# Substitutions in a minibinder against interleukin-1

An arginine stood out in one loop of this site on interleukin-1 from Metatheria (marsupials), its long, charged side chain set among a proline, an isoleucine and acidic neighbours. The starting design was a 63-residue minibinder with three helices.

Target sequence: MDSEKSKQLSRDIVSIIHLKDTNQQVLILQDNILIASPHSDYVTPVTFASLPCRDIENLAIDKGSPIYLGIDGKELCLCCEESEGEPTLKLKEKNVWKLYQSKDAEKPFVFYQDQNGSMSSLESAAYPGWFICTSSERNRPLRMTQQKEPNCNTSFYLSQ

Starting binder sequence: MKSFSEFQREWKYDEEFLAFTEEKIKEYREVIKEGEGNELIELNLEYYEKLRRKKRRVLAERQ

The two are predicted to dock like this:
Amino acid sequence: MDSEKSKQLSRDIVSIIHLKDTNQQVLILQDNILIASPHSDYVTPVTFASLPCRDIENLAIDKGSPIYLGIDGKELCLCCEESEGEPTLKLKEKNVWKLYQSKDAEKPFVFYQDQNGSMSSLESAAYPGWFICTSSERNRPLRMTQQKEPNCNTSFYLSQ
Amino acid sequence: MKSFSEFQREWKYDEEFLAFTEEKIKEYREVIKEGEGNELIELNLEYYEKLRRKKRRVLAERQ
Repeated sequence: MDSEKSKQLSRDIVSIIHLKDTNQQVLILQDNILIASPHSDYVTPVTFASLPCRDIENLAIDKGSPIYLGIDGKELCLCCEESEGEPTLKLKEKNVWKLYQSKDAEKPFVFYQDQNGSMSSLESAAYPGWFICTSSERNRPLRMTQQKEPNCNTSFYLSQ
Repeated sequence: MKSFSEFQREWKYDEEFLAFTEEKIKEYREVIKEGEGNELIELNLEYYEKLRRKKRRVLAERQ
């Protein structure tokens, strides 16, 4: 039987977070695709469950905190994998707690969170130099980018 | 300051990072010593111990 202290301590490893880009866009889930959309009363932003990747000996932790990102309340995790010769952001059927419990990193699901002040970038561990980004155009899918582009925002406010 | 989010803020600050891991390790060990541990508690403890070991090694290399 778990005490109240034990239950509280067990759960301190997970962070439930919201993502917002620098253009006040939030993320919504439409047909298993994450869409960056301006925040309004008619938009229901997704929240993420963030858990560490424990396989730190095989990761470049100087880049930031290695994390897994699951959609809170669903069995979907952010994943960067090759599609048509290019790293591509996808939502995969996966339990984020199962990723956390695994001894070995599943690198396509690992992102380095590099926090500078109140803003963070999210770099793929499987594809170094590739970052999660939003488009300056409204209602576009969340995607990966390799280069800093004027229409591509790689800085996010991760807040609770 | 006990959340993982707070820990991520300390990720870049070596002394603060070590202090945070020591505090978490102590908390987890106390729960286990009291007979109130579980698999998740032990997994979290192992993770914090691994982090402490890694950071100590990095600091030792810098002197």

All structures and all shifts in binding described here were computed, and none was checked by experiment. Each step added substitutions to the baseline, the best design up to that point.

## Step 1: S3T/K54I

The S3T/K54I variant was expected to be a stronger binder and became the baseline. In binder helix 3, Lys54 had touched target Ile56 and Ile61 and formed a salt bridge with Glu57. Isoleucine retained only the Ile56 contact, a plausible hydrophobic match. Thr3, near the binder's N-terminus, made no lasting contact. Elsewhere, binder Glu34 paired with target Lys5 while binder Lys12 lost its polar interactions, so the contacts offered no clear explanation.

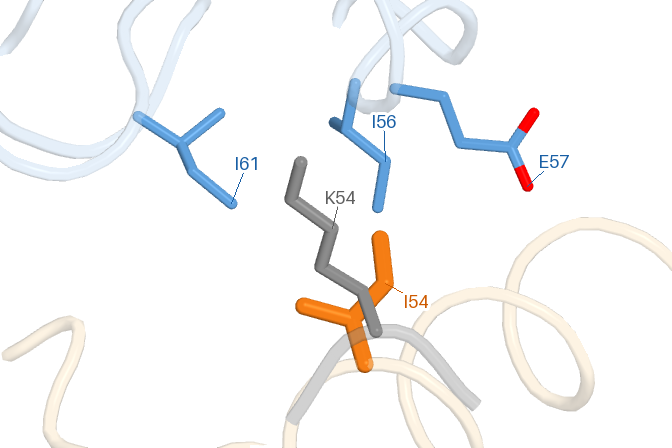
K54I beside target Ile56, Glu57 and Ile61, with the old side chain gray, the new one orange and target residues blue. These views use one predicted model apiece and draw its polar contacts as dashes; a bond that most other predictions lack is treated as absent in the text.

## Step 2: W11H/E46D

W11H/E46D left predicted binding about the same, and the baseline stayed. Binder loop residue Trp11 had rested against target Ile61, Gly64, Ser65 and Pro66. Histidine gave up the proline but added hydrogen bonding to Ser65, perhaps an even trade. Binder position 46 only grazed target Arg54 with either acid.

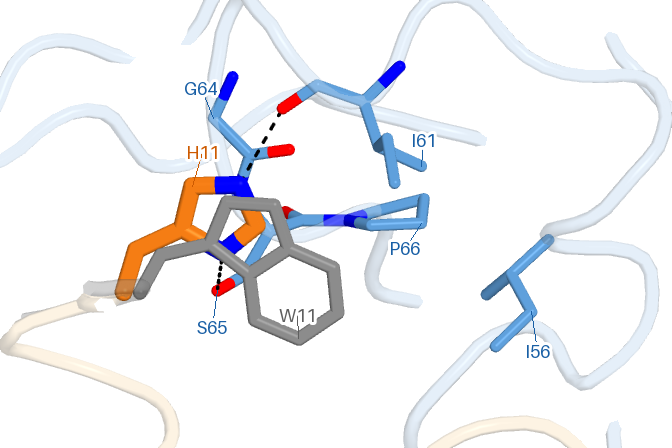
W11H with target Ile61, Gly64, Ser65 and Pro66.

## Step 3: F4W/K50R/K55M

With F4W/K50R/K55M, the design was expected to be a much stronger binder, and all three substitutions entered the baseline. In binder helix 1, Trp4 kept phenylalanine's contact with target Ile13, lost Pro52 and added a hydrogen bond to the Ile13 backbone. Tryptophan's ring carries a donor that phenylalanine lacks.

In helix 3, binder Arg50 bonded to the target Arg54 backbone and lay against Ile56 and Glu57, as lysine had, although it brought the positive charges close. Binder position 55 stayed off the interface. Binder Gln8 and Tyr13 gained hydrogen bonds to target Ser15 and the Ile61 backbone, respectively. No single substitution could be credited.

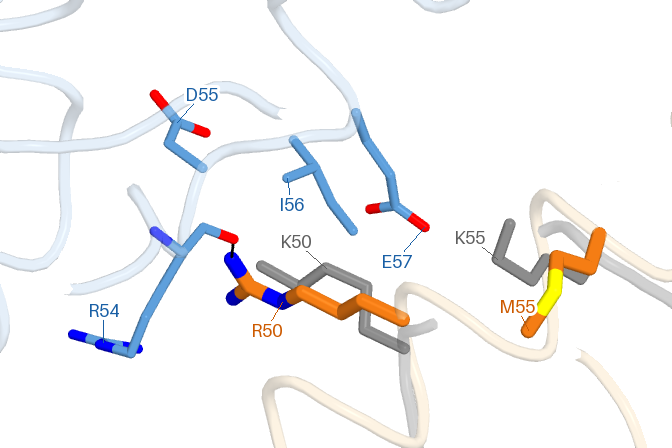
K50R and K55M, shown with target Arg54, Asp55, Ile56 and Glu57.

## Step 4: V31W/R53N

No real change in binding was expected from V31W/R53N, which was not kept. Tryptophan in binder helix 2 extended valine's contact with target Leu9 to Lys5, while binder Asn53 lost arginine's salt bridge to target Glu57. The effects may have cancelled, or both may have been small.

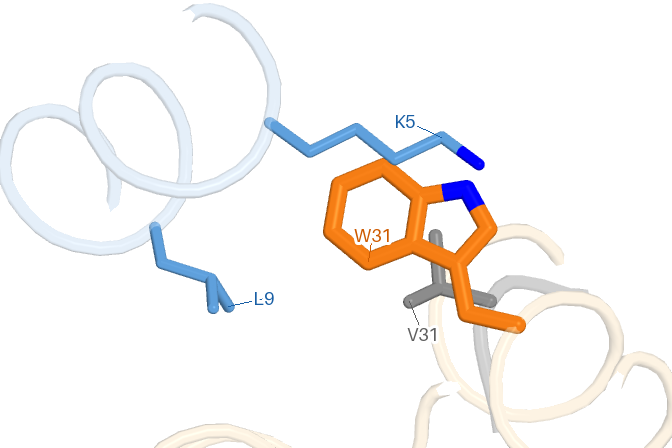
V31W beside target Lys5 and Leu9.

## Step 5: T3F/W11Q

T3F/W11Q was expected to give a weaker binder and was set aside. Binder Gln11 hydrogen-bonded to target Ile61, Gly64 and Ser65 but no longer reached Pro66, and binder Phe3 found no stable partner. Since histidine had been tolerated without that proline contact, losing the aromatic ring at position 11 was a possible cause.

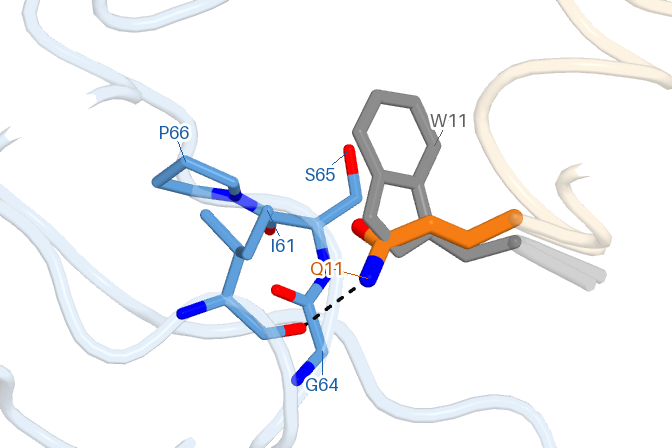
W11Q with target Ile61, Gly64, Ser65 and Pro66.

## Step 6: R9K/L40Y/R53K

The R9K/L40Y/R53K design was expected to bind about as well as the baseline, which stood. In binder helix 3, Tyr40 preserved leucine's contacts with target Ser10, Trp97 and Gln101 and added a hydrogen bond to the last. Binder Lys9 bonded to the backbone of target Leu158, while binder Lys53 lost the bridge to target Glu57.

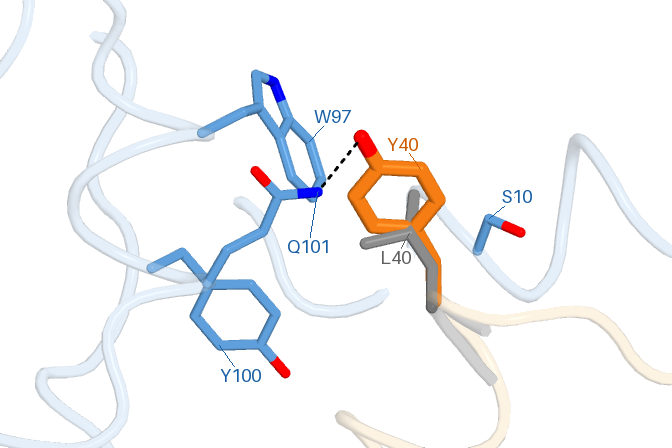
L40Y among target Ser10, Trp97, Tyr100 and Gln101.

## Step 7: S5A/N38S

Predicted binding held level with S5A/N38S, so neither was adopted. Binder Ala5 touched target Gln160 as serine had. Shortening binder loop residue Asn38 removed its hydrogen bonds to target Asp2 and Ser10, suggesting that they contributed little.

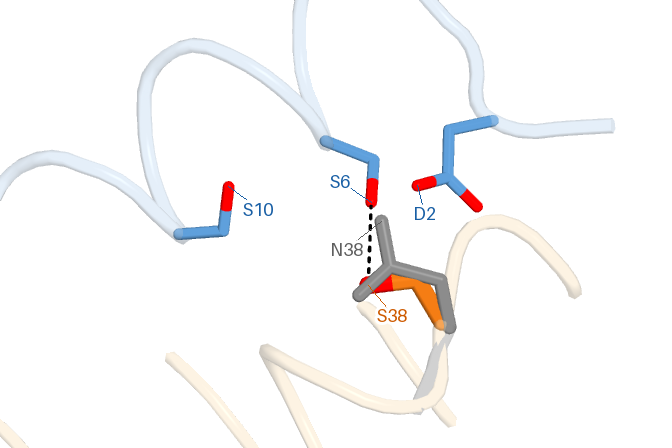
N38S with target Asp2, Ser6 and Ser10.

## Step 8: V31W/E36D

V31W/E36D was expected to be neither a stronger nor a weaker binder, and the baseline remained. Binder Trp31 spread over target Lys5, Gln8 and Leu9. In the following binder loop, Asp36 exchanged hydrogen bonds with target Ser3 and Ser6 for bonding to the Met1 backbone and a salt bridge with Lys5. Again, extra bulk at position 31 brought no evident benefit.

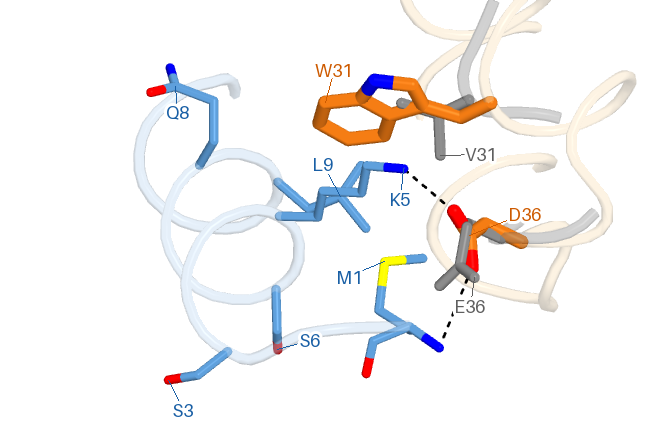
E36D and V31W with target Met1, Ser3, Lys5, Ser6, Gln8 and Leu9.

## Step 9: R9D/W11H/E27N

A much weaker binder was expected from R9D/W11H/E27N, and it was dropped. Binder Asp9 lost arginine's contact with target Leu158, binder His11 left target Pro66, and binder Asn27 scarcely reached target Leu9. Histidine had been tolerated on an earlier baseline, which pointed toward the other substitutions or the combined loss of packing.

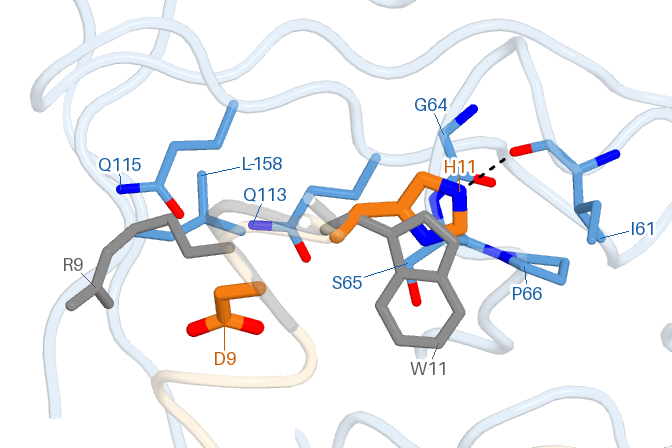
W11H and R9D with target Gly64, Ser65, Pro66, Gln113, Gln115 and Leu158.

## Step 10: Y28R/R57F

Y28R/R57F made little difference to expected binding and was not retained. In binder helix 2, Arg28 stayed against target Leu9, bonded to its backbone and replaced tyrosine's hydrogen bond to target Asp12 with a salt bridge. Either side chain could apparently supply both packing and a polar tip. Binder Phe57 made no persistent contact.

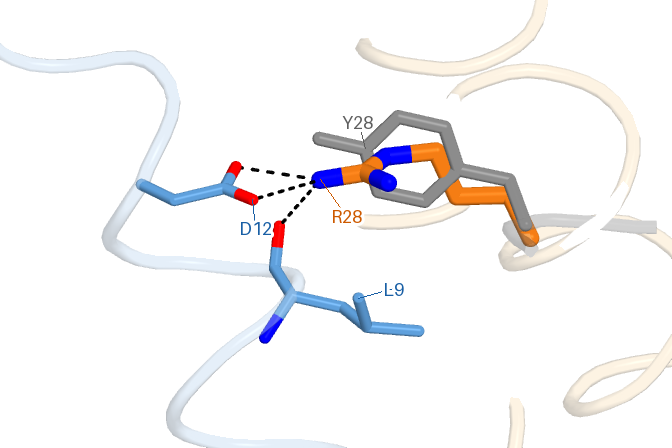
Y28R beside target Leu9 and Asp12.

## Step 11: R9K/L43V/R53E

The R9K/L43V/R53E variant was predicted to roughly match the baseline and did not replace it. Binder Lys9 kept contact with target Leu158 and bonded to its backbone. Binder Val43 stayed on target Arg54 while trading Gln101 for Tyr100. Reversing the charge at binder position 53 removed the salt bridge to target Glu57, which again seemed dispensable.

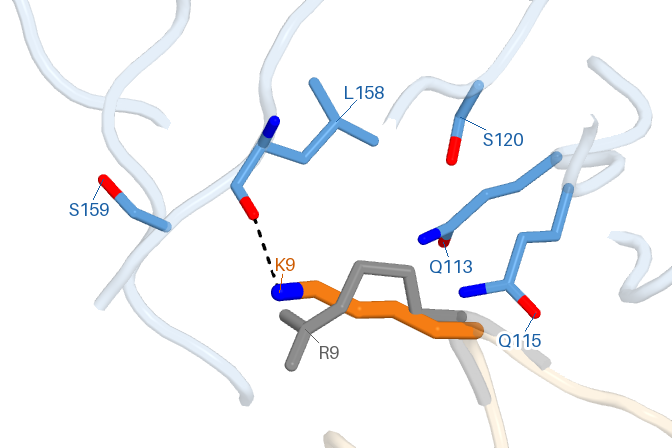
R9K with target Gln113, Gln115 and Leu158.

## Step 12: R9E/Y28G

With R9E/Y28G, the design was expected to be a weaker binder and was discarded. Binder Glu9 moved from target Leu158 to Gln115 and Ser120. Binder Gly28 lost the hydrogen bond to target Asp12 and nearly all contact with Leu9. Glycine also tends to destabilize helices, though the acid at position 9 may have shared responsibility.

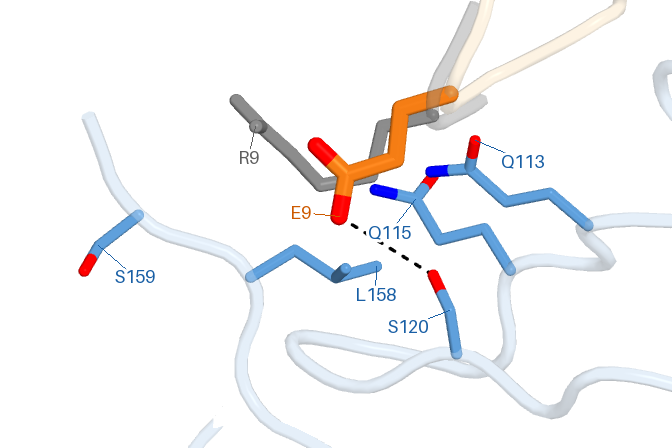
R9E with target Gln115, Ser120 and Leu158.

## Step 13: S5A/Y13D/N38D

S5A/Y13D/N38D was expected to be a far weaker binder, leaving the baseline in place. Binder loop residue Tyr13 had lain against target Ile61 and bonded to its backbone, and aspartate did neither. Binder Asp38 lost its bonds to target Asp2 and Ser10, and binder Ala5 only brushed the target. Step 7 had tolerated changes at 5 and 38, making Y13D the likelier cause, although an acid near target Asp2 could also have hurt.

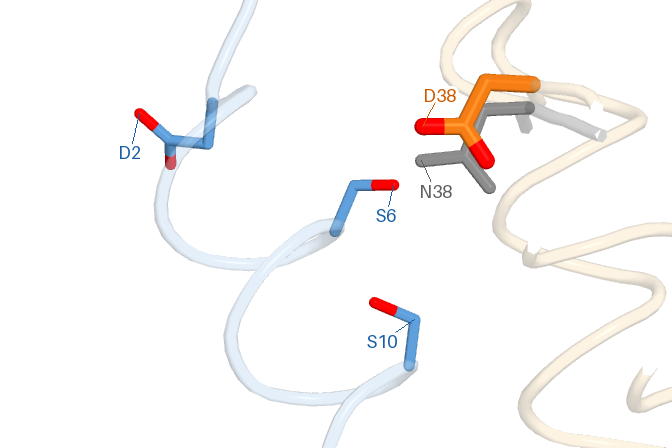
N38D with target Asp2, Ser6 and Ser10.

## Step 14: W11S/Y47W

The prediction for W11S/Y47W was a weaker binder, and it was not carried forward. In binder helix 3, Trp47 covered target Ile13, Pro52, Arg54 and Ile56, just as tyrosine had. Binder Ser11 hardly reached target Gly64 and Ser65, so the missing ring again seemed the better explanation.

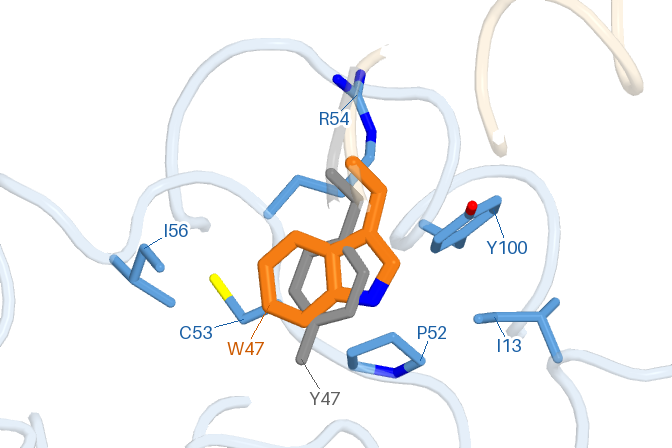
Y47W among target Ile13, Pro52, Arg54 and Ile56.

## Step 15: L43V/L51D

L43V/L51D was expected to yield a much weaker binder and was rejected. In binder helix 3, Asp51 formed a salt bridge with target Arg54 but abandoned leucine's contact with target Ile56, while binder Val43 kept only glancing contacts. Because L43V had been tolerated in step 11, the likely cost was placing a charge beside hydrophobic surface.

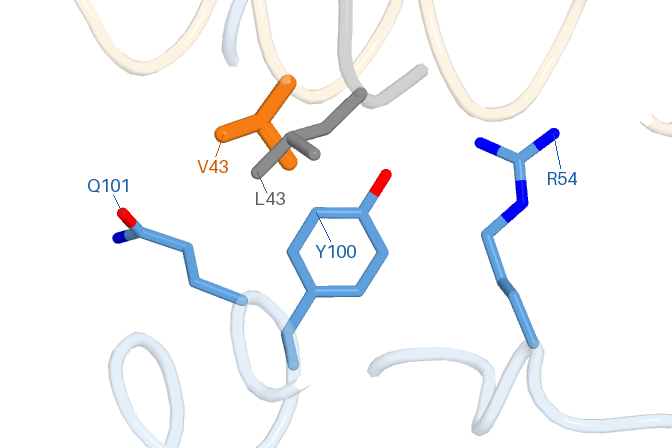
L43V with target Arg54, Tyr100 and Gln101.

## Step 16: Y13N/N44Y/I54V

The Y13N/N44Y/I54V design was expected to be a far weaker binder, so the baseline held. Binder Asn44 had linked the target Ser10 backbone and Tyr100 through hydrogen bonds. The bulkier tyrosine lost Ser10 and reached Pro52, and the binder shifted on the target. Binder Asn13 lost target Ile61, and binder Val54 lost target Ile56. Any of these changes could have contributed.

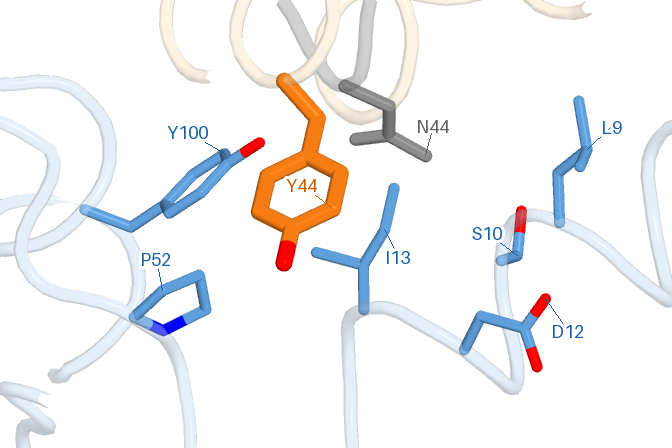
N44Y among target Ser10, Ile13, Pro52 and Tyr100.

## Step 17: R9S/E36R

Expected binding was essentially unchanged by R9S/E36R, which was not adopted. Binder Ser9 traded target Leu158 for a hydrogen bond to Gln113, so a long side chain there seemed unnecessary. Binder Arg36 lost target Ser3 and approached the like-charged Lys5, but kept its backbone hydrogen bond to target Ser6.

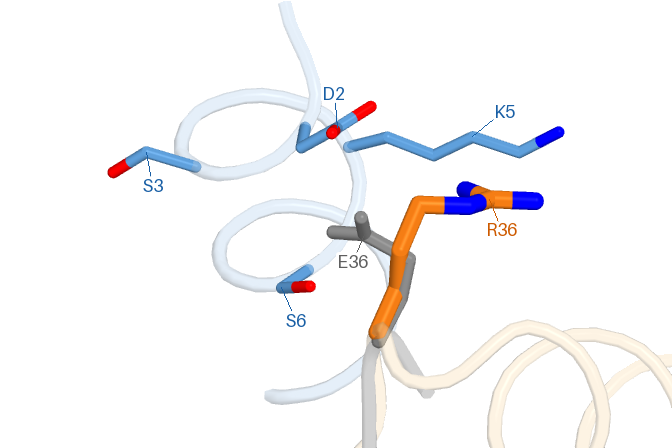
E36R with target Ser3, Lys5 and Ser6.

## Step 18: K24H/L40H/V58W

A weaker binder was expected with K24H/L40H/V58W, and the baseline was kept. Binder His24 replaced a salt bridge to target Asp12 with a hydrogen bond. Binder His40 retained target Trp97 but lost Ser10 and Gln101, and binder Trp58 did not settle on the target. Lost charge pairing or reduced packing could each have explained the result.

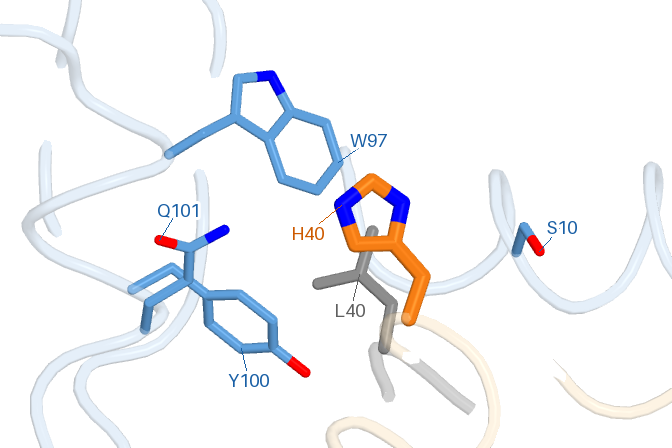
L40H among target Ser10, Trp97, Tyr100 and Gln101.

## The final design: S3T/F4W/K50R/K54I/K55M

The best design came from step 3 and included the substitutions of step 1. It was expected to be a much stronger binder than the starting design, and its interface was modelled with confidence.

Final binder sequence: MKTWSEFQREWKYDEEFLAFTEEKIKEYREVIKEGEGNELIELNLEYYERLRRIMRRVLAERQ

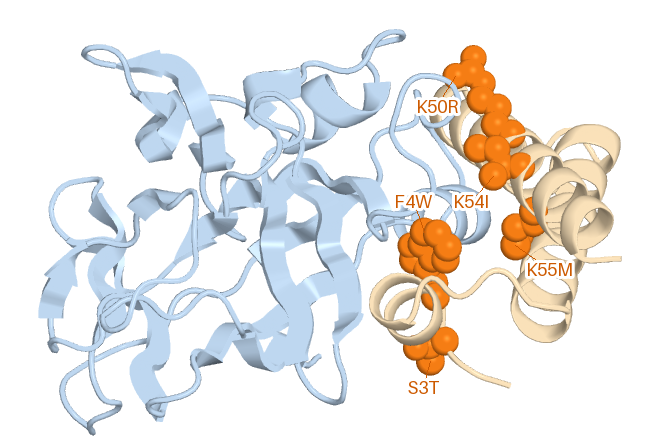
The final complex, with the target pale blue, the binder pale orange and side chains that differ from the start as orange spheres.

## What the target wanted from a binder

The predictions favored hydrophobic cover for the target's isoleucines. Binder Trp4, Tyr47 and Tyr48 met target Ile13, binder Tyr47, Arg50, Leu51 and Ile54 met target Ile56, and binder Tyr13 and Ile54 met target Ile61. Side chains that also bonded to the target backbone recurred, as with binder Trp4, Trp11, Tyr13, Asn44 and Arg50.

Because substitutions came in groups, preferences at single positions remained inferences. On the binder, the predictions favored aromatic rings at 11 and 13, a compact amide at 44, leucine at 51, and leucine or tyrosine at 40. Facing target Asp12, they favored lysine at binder position 24 and tyrosine or arginine at 28. Binder positions 31, 36, 43 and 53 tolerated change.

The predictions disfavored designs with small polar residues at binder positions 11 or 13, acids at 9 or 51, glycine at 28, or a bulky ring at 44. New hydrogen bonds or salt bridges often failed to make up for lost packing.